The target is the Asp/Glu/hydantoin racemase from Bifidobacterium.

Target sequence: MKRIGMLTPSSNTILEPETFAMLSALPDVSVHFGRFSVTEITLSDKGVGQFDIEPMLTAARLLAEAKVDCIIWNGTSAGWLGEDSDAQLCASISQETGIPCSSVVLGQRELFRRLGVHAINLVDPYTEDVNVAIQRTFGAMGTTVAGWSSFNEHVNWNFSQFTRSQIKAKVQELMQQHPDADGIYAFCTNMKAADLAIWAEGRYGIPFIDSTALAVWEALRVIEYPNADRLAQQWGTMFNA

Starting minibinder sequence: MEKLTVNEIAKAVAKAAKDDDSFYDLMPIYGQQNGLTPDQFAELMKLLPPVWDRVLERRAAGIDPASDSALIDELLS

A model of the two together, with the target as the first chain:
Amino acid sequence: MKRIGMLTPSSNTILEPETFAMLSALPDVSVHFGRFSVTEITLSDKGVGQFDIEPMLTAARLLAEAKVDCIIWNGTSAGWLGEDSDAQLCASISQETGIPCSSVVLGQRELFRRLGVHAINLVDPYTEDVNVAIQRTFGAMGTTVAGWSSFNEHVNWNFSQFTRSQIKAKVQELMQQHPDADGIYAFCTNMKAADLAIWAEGRYGIPFIDSTALAVWEALRVIEYPNADRLAQQWGTMFNA
Amino acid sequence: MEKLTVNEIAKAVAKAAKDDDSFYDLMPIYGQQNGLTPDQFAELMKLLPPVWDRVLERRAAGIDPASDSALIDELLS
Repeated sequence: MKRIGMLTPSSNTILEPETFAMLSALPDVSVHFGRFSVTEITLSDKGVGQFDIEPMLTAARLLAEAKVDCIIWNGTSAGWLGEDSDAQLCASISQETGIPCSSVVLGQRELFRRLGVHAINLVDPYTEDVNVAIQRTFGAMGTTVAGWSSFNEHVNWNFSQFTRSQIKAKVQELMQQHPDADGIYAFCTNMKAADLAIWAEGRYGIPFIDSTALAVWEALRVIEYPNADRLAQQWGTMFNA
Repeated sequence: MEKLTVNEIAKAVAKAAKDDDSFYDLMPIYGQQNGLTPDQFAELMKLLPPVWDRVLERRAAGIDPASDSALIDELLS
């Protein structure tokens, strides 16, 4: 039995049900969630106790009691704070627990390399200023943002309220405007988009990457799980990488 | 009994689907139920969406959905 630990913002309502749905295909893998308080997504987050790291470390210590084989930080904030933000956070968690730690944003570099994805159409719930910062961060990581379409929302709990039809419409708009993108990235773990992968890949012929699926992909990569490709038929070709 | 071929699965999915959402939801369900390999599923993903787009085009043009089964059989024959 392999055990995945997930560190999750307290207002997130999508990660747990979606991760359980994905892992139902992998009966020898379990997941355990440590929740801690994070409720707002803004660029001003850098001024609000930007590292109340102690609640996160407390949640990580509880995950360590279950002897998880890895800990994945599920948040996407390094997309606007910079890749080094997650690197430092994960190093602190690994030092505290002795357990390998990674994140969605740290994992995307290796995933995109394996998929051959260089230019993405970005779908997310965030505001325009956050998307400008994401474009800069991803550019610094070697990924071009061809365009973005977003819901201009800043309250994390509300990200879960956008419907399948609303998210599909964003993808359709982006692919019409930027048809040369070689990947579609749904960049938020509290936006329910993972179940769009087969639709998007079938319609557009390019990888569809969801952040919740990426958290699972990165966890499986860190623990060196051999059968992650069993997820691809339902959750996207990213699991073939 | 032998498992269904990719082509037989494609026909079954296209005929069972009621709308765009159910079409893309049924594809992985049928693939899993029939034990498709990754290569076979990739073949299914290549075959089915063009067929489904033809069904949607006909419906948008006002053609009776009762005729969809015959179209599907012809395109996947």

Every structure and every effect on binding described here is computed from a prediction of the complex, and none is measured.

What does L36->V + F41->M do to the starting design?

It brings a large predicted loss. In the starting binder, loop residue L36 makes a backbone hydrogen bond to the target's Q233, and F41 in helix 3 rests against the same glutamine. The variant cannot be placed reliably on the target. A branch close to the loop's backbone, or the loss of the flat aromatic ring, may disturb this patch. The starting design remains the parent sequence, the best so far and the basis for the next trial.

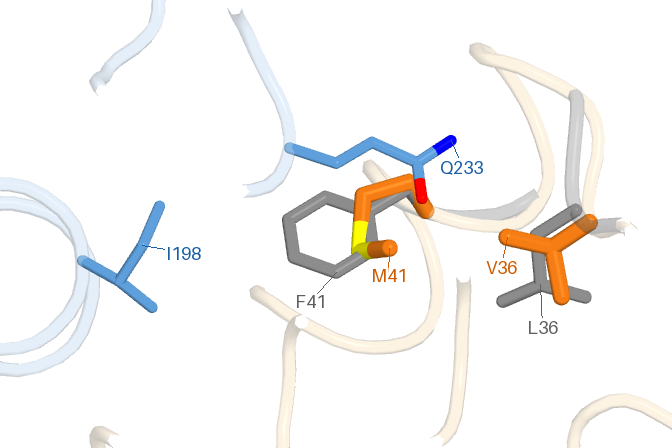
L36->V + F41->M is laid onto the parent's pose near target I198 and Q233, with old side chains gray, new ones orange and target residues blue. Only one of the repeated predictions is pictured each time, with dashes for its possible hydrogen bonds; the text goes by what most predictions agree on, which may be fewer bonds.

How does M27->L + G31->A fare?

The pair ranks higher and becomes the parent sequence. Both positions lie in binder helix 2, and both before and after, residue 27 only grazes target I198 and residue 31 target Q233. Binder D21 even loses a salt bridge to target R164, so the contacts do not explain the gain. Alanine favors a helix more than glycine does, and leucine is less flexible than methionine, so either could steady the helix.

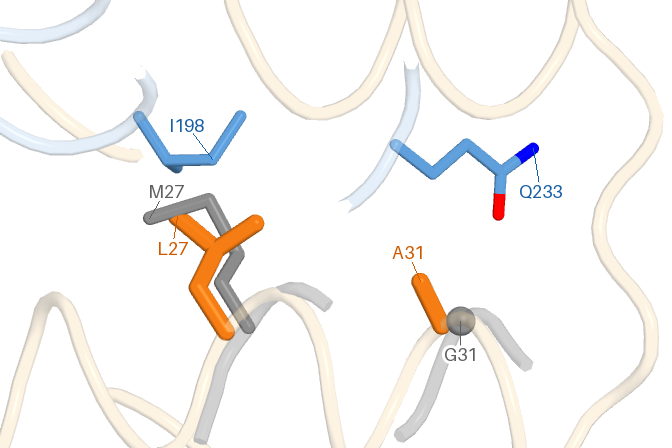
M27->L + G31->A is shown with target I198 and Q233.

What about S69->D, in binder helix 4?

It is computed to be unfavorable and is set aside. Neither serine nor aspartate makes a lasting contact with the target here. Elsewhere, binder P28 comes to rest on target Q233, while binder L36 loses its backbone hydrogen bond to that residue. Any effect of the added charge appears indirect.

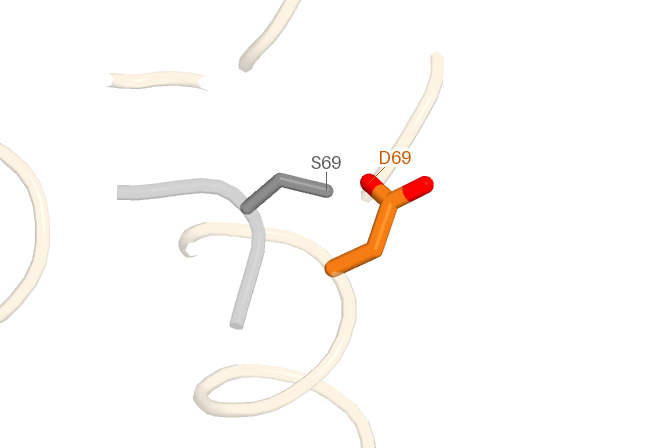
S69->D is shown, with no target residue near enough to draw.

What follows from W52->M, in binder helix 3?

The variant is predicted to bind worse, so tryptophan stays. Neither side chain touches the target consistently, and the only contact change is an added one, between binder P28 and target Q234. That leaves the loss unexplained, although the large indole ring may help support the binder's own fold.

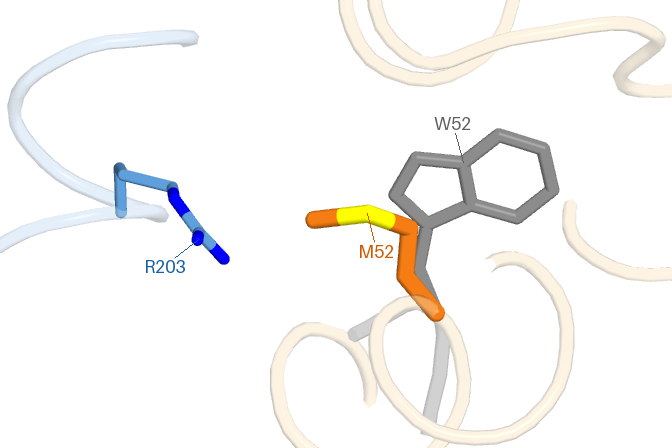
W52->M appears beside target R203.

Where does D21->E + A31->K + F41->M + M45->I rank?

It ranks far lower than the parent sequence. In the parent, binder D21 forms a salt bridge with target K168, and A31 brushes target Q233. Binder F41 and M45 both lie against target I198, and also reach target Q233 and E201, respectively. No dependable pose emerges for the variant. Glutamate preserves the charge at 21, but both hydrophobic side chains change shape and a long lysine arrives at 31, so the cause cannot be isolated.

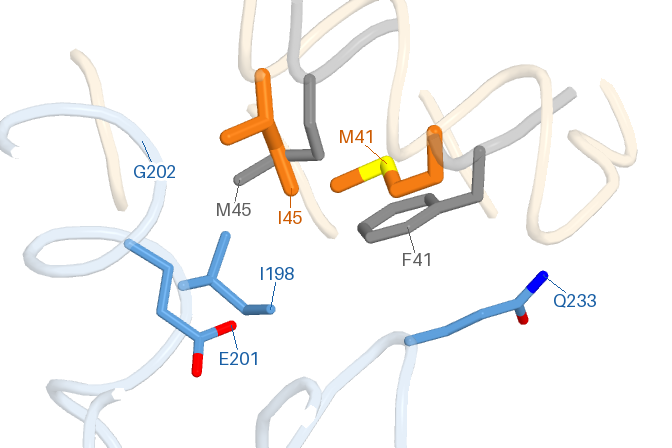
F41->M and M45->I are drawn with target I198, E201, G202 and Q233.

What is the effect of D21->Q + D25->W + A31->H + M45->W?

The result is a large predicted loss, with no clear placement on the target. The mutations remove two negative charges from binder helix 2, where D21 pairs with target K168 and D25 with target R164. They also put bulky rings at position 31, near target Q233, and at 45, where methionine meets target I198 and E201. Lost charge pairing and crowding are both plausible causes.

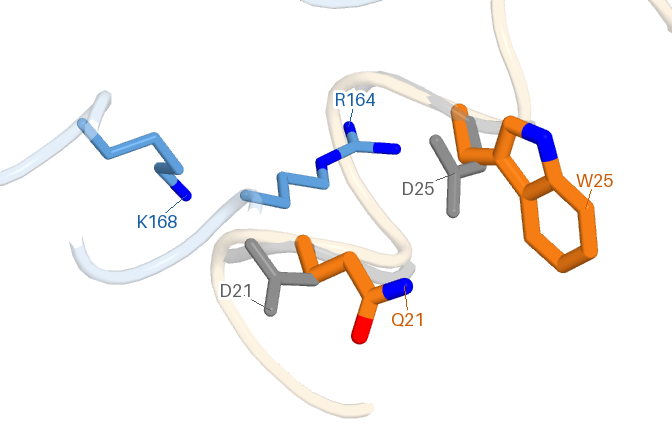
D21->Q and D25->W are overlaid on the parent's pose beside target R164 and K168.

How does F23->A + D39->E + L56->Y + S69->D compare?

This set is a predicted gain, and all four mutations enter the parent sequence. Binder positions 23, 39 and 69 have no persistent target contact in either form, and position 56 in helix 3 only skims target R203. The contact changes lie elsewhere. Binder D21 now lies against target W199 and hydrogen-bonds to it, and binder Y24 trades contact with target I198 for R203. Binder D20 loses its salt bridge to target R203, and L36 its backbone bond to target Q233.

The interface seems to resettle, though no single mutation can take the credit. S69->D, unfavorable alone, may simply be carried along by the others.

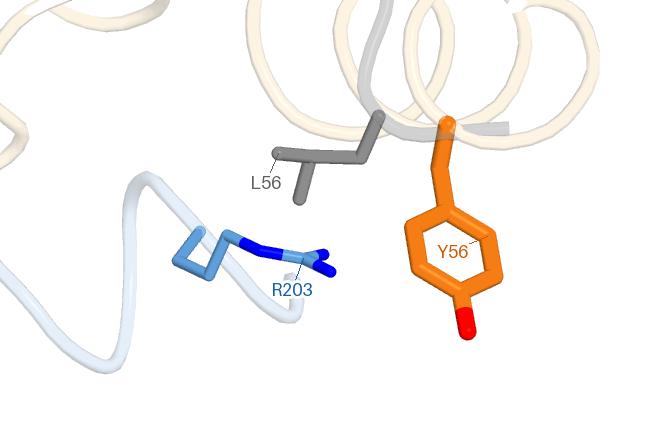
L56->Y is shown near target R203, with the old binder laid onto the new pose.

What happens with D21->N + Y24->W + F41->Q + D53->P?

Predicted binding is far worse, and the variant's position is uncertain. In the parent sequence, binder D21 pairs with target K168 and hydrogen-bonds to target Q172 and W199. Binder Y24 lies across target W199, G202 and R203, and F41 covers target I198 and Q233. These side chains become neutral, larger and polar, respectively. Binder D53 has no stable target contact, but proline there could distort helix 3.

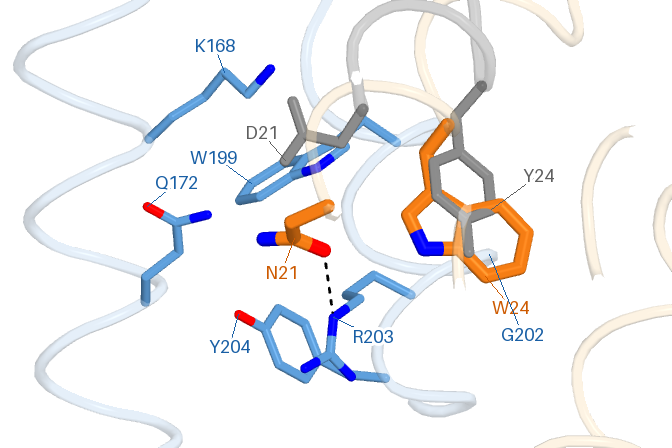
D21->N and Y24->W appear with target K168, Q172, W199, G202, R203 and Y204.

And L27->F on its own?

It is computed to be strongly unfavorable. Binder L27 by now sits against target I198, and phenylalanine does too. However, binder P49 loses contact with target Y204 and G205, even as binder D20 regains its salt bridge to target R203 and L36 its backbone bond to target Q233. The ring may fit less well than leucine and shift the binder, at a cost the restored polar contacts do not cover.

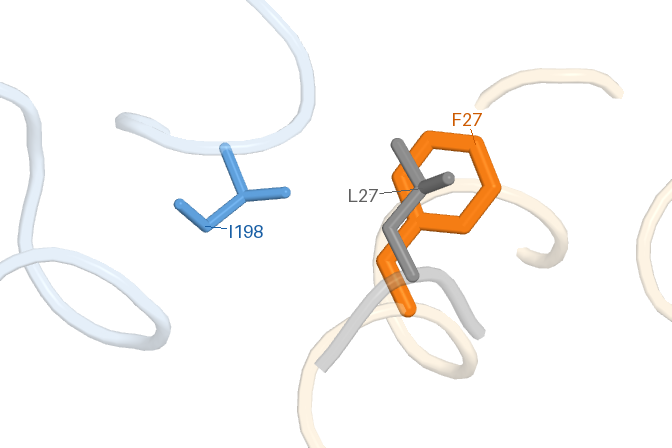
L27->F is drawn next to target I198.

What comes of L27->E + P38->A + F41->M + L48->R?

The combination ranks far lower and yields no trustworthy pose. Binder L27 and F41 both meet target I198 in the parent sequence, and a charged glutamate is probably a poor partner for that nonpolar side chain. In binder helix 3, P38 makes no regular target contact and L48 only brushes target G202, but their replacements could also contribute.

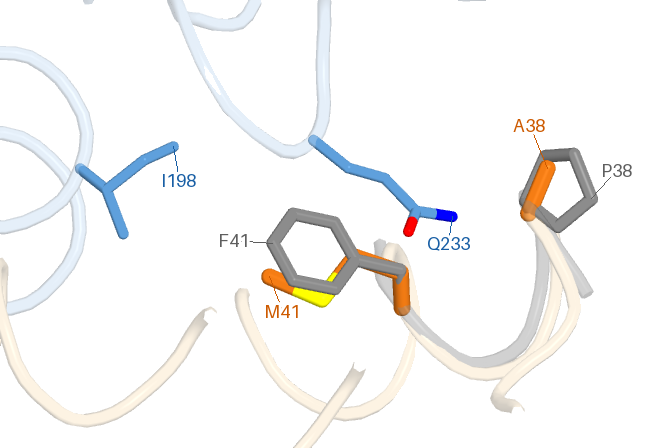
P38->A and F41->M are placed on the parent's pose with target I198 and Q233.

How does the design respond to S22->P + A31->G + F41->S + L48->Q?

It suffers a large predicted loss, and its docking becomes unreliable. Binder A31 rests on target Q233 in the parent sequence, and F41 on target I198 and Q233; glycine and serine offer much less surface. Binder S22 and L48 make only glancing contact with target K168 and G202, respectively. Proline and glycine may also weaken helix 2, so both fold and interface could be affected.

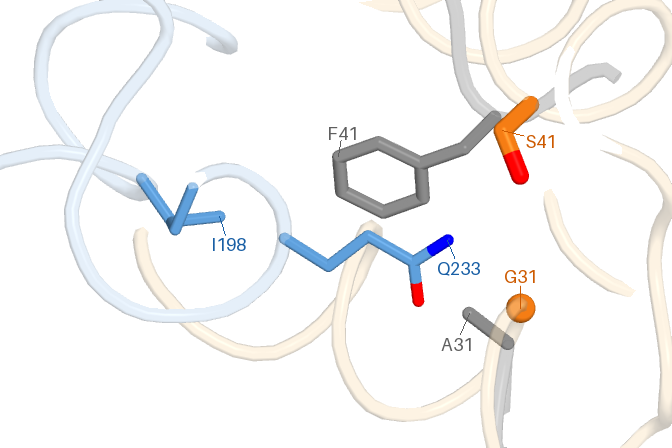
A31->G and F41->S are laid onto the parent's pose by target I198 and Q233.

What does E2->K + A23->F + M45->V + P49->K do?

This variant is predicted to bind far worse, with no well-defined pose. Binder E2 and A23 have no sustained target contact in the parent sequence. In helix 3, binder M45 meets target I198 and E201, while P49 nestles against target G202, R203, Y204 and G205, at the end of a helix. Valine may lack methionine's reach and shape, and a long, charged lysine may not fit where compact proline does.

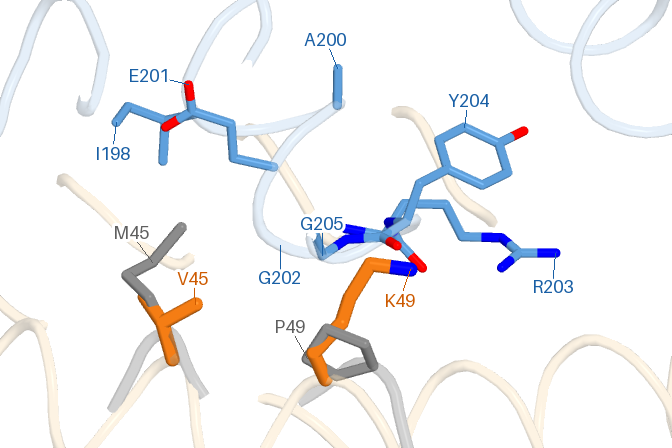
M45->V and P49->K are overlaid on the parent's pose with target I198 and A200 through G205.

What about D53->A, in binder helix 3?

It gives a large predicted gain and joins the parent sequence. Neither aspartate nor alanine holds a steady contact with the target, yet new hydrogen bonds appear elsewhere: from the backbone of binder A17 to target R203, and from binder Y56 to target Q176. Alanine suits a helix better than aspartate and carries no charge, which may let neighboring residues settle against the target. The gain belongs to this one mutation, although the mechanism is an inference.

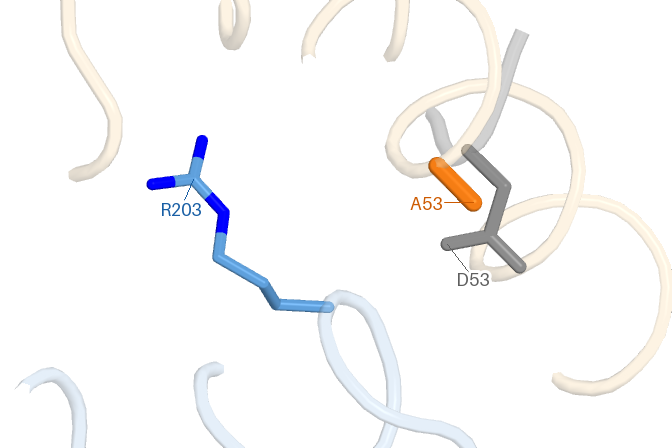
D53->A is shown with target R203.

How does A31->S, in binder helix 2, turn out?

It ranks lower, so alanine is retained. Binder A31 only lightly touches target Q233 in this parent sequence, whereas serine forms a hydrogen bond to it. Meanwhile, the backbone bond from binder A17 to target R203 disappears. Serine's weaker preference for helices may outweigh its new bond, which must also compete with water.

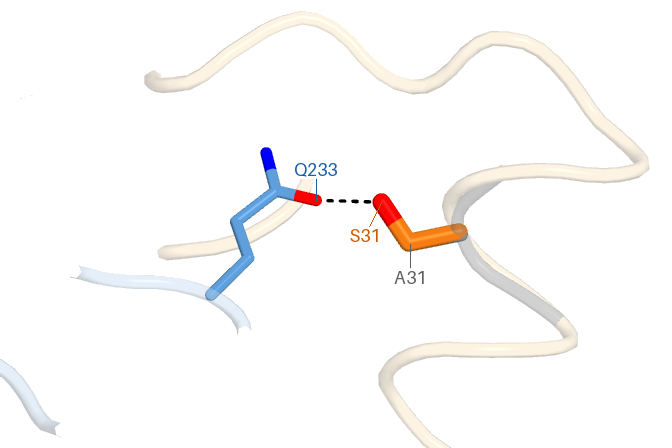
A31->S appears beside target Q233.

Where does D21->M + L27->F + L36->I + M45->I land?

It ranks far below the parent sequence and cannot be positioned with confidence. Binder D21 now forms salt bridges with target K168 and R203 and a hydrogen bond to target W199, a network methionine cannot reproduce. Binder L27 and M45 flank target I198, while L36 just reaches target Q233. Since L27->F was already a large predicted loss alone, the missing charge need not be the main cause.

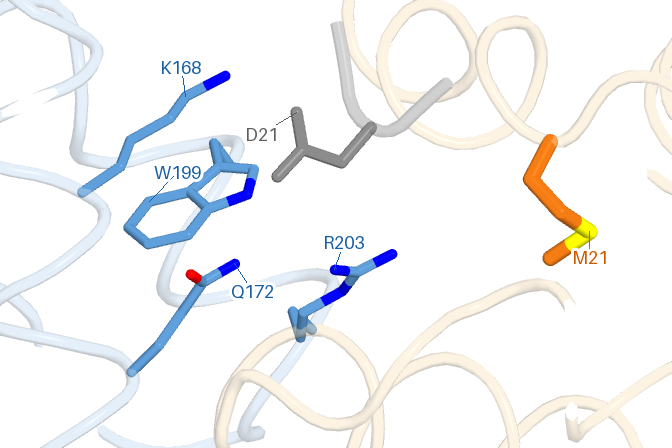
D21->M is set onto the parent's pose among target K168, Q172, W199 and R203.

What is the outcome of S22->Y + L27->V?

The pair is computed to be strongly unfavorable. Binder residue 22 only grazes target K168 in either form, and valine at 27 still meets target I198. Binder L48 gains contact with target G202, but A17 loses its backbone bond to target R203, and P28 leaves target Q233. Valine is shorter than leucine and less suited to a helix, which might alter the fit, though the tyrosine cannot be ruled out.

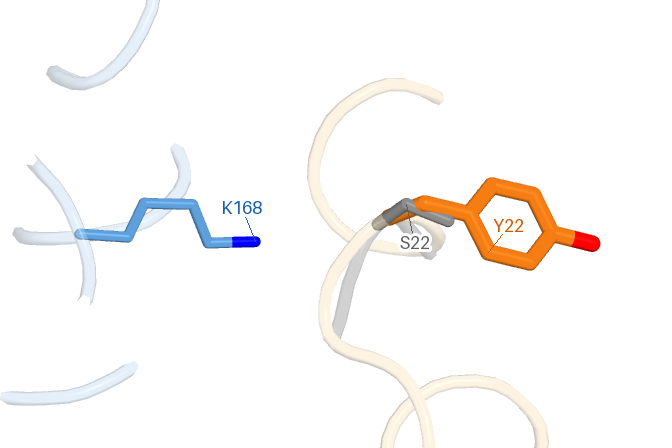
S22->Y is drawn with target K168.

How does Y24->F + Y56->L fare?

It is a large predicted loss and is not kept. Without its hydroxyl, binder residue 24 still lies on target W199, G202 and R203. Leucine at 56 gives up the hydrogen bond to target Q176 and merely skims target R203. Binder A17 also loses its backbone bond to R203. Binder D25 takes over the salt bridge to target K168 and the packing against target W199 from D21, which gains packing against R203. The tyrosines may help hold this polar network in place, but the trial does not separate their roles.

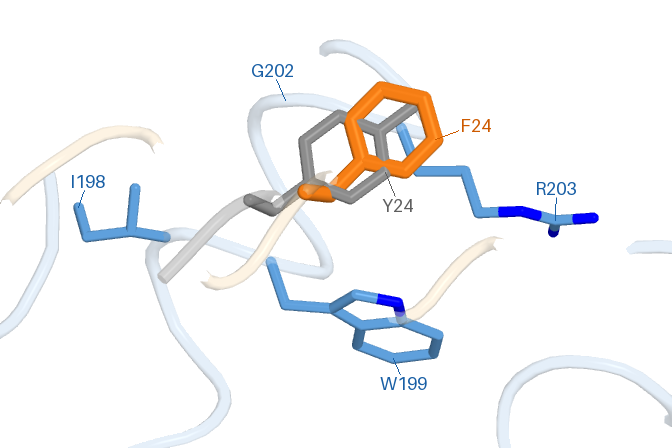
Y24->F is shown with target I198, W199, G202 and R203.

Which design ranks highest overall?

It is the parent sequence established by D53->A, which carries F23->A + M27->L + G31->A + D39->E + D53->A + L56->Y + S69->D. It is predicted to bind far better than the starting design, and its interface is modelled with confidence.

Final sequence: MEKLTVNEIAKAVAKAAKDDDSAYDLLPIYAQQNGLTPEQFAELMKLLPPVWARVYERRAAGIDPASDDALIDELLS

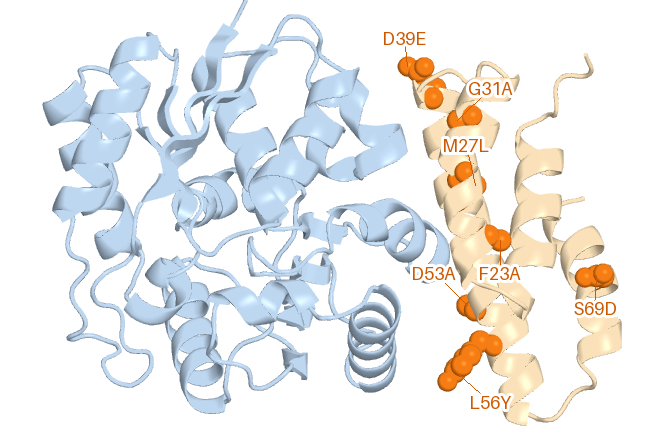
The whole final complex shows the target in pale blue and the binder in pale orange, with side chains that differ from the start as orange spheres.

What does this target want from a binder?

The predictions favor well-fitted nonpolar side chains around target I198, supplied by binder L27, P28, F41 and M45. Next to these, they favor compact binder P49 against target G202 through G205, aromatic Y24 across target W199, G202 and R203, and W52 against that arginine. The target's positive charges are met by acidic binder residues, D21 for K168 and R203 and D25 for R164. Hydrogen bonds link binder D21 to target W199, Y56 to target Q176, and the A17 backbone to target R203. Within the binder's helices, alanine is preferred to serine at 31 and strongly preferred to aspartate at 53.

The predictions argue most directly against phenylalanine at binder position 27 and methionine at 52, each tested alone. Every combination that replaces binder D21, F41 or M45 also ranks far lower, so keeping them is the safer choice, though none is tested in isolation. The favored designs preserve these contacts and adjust the helices that carry them, and an added hydrogen bond or salt bridge is not enough to ensure a predicted gain.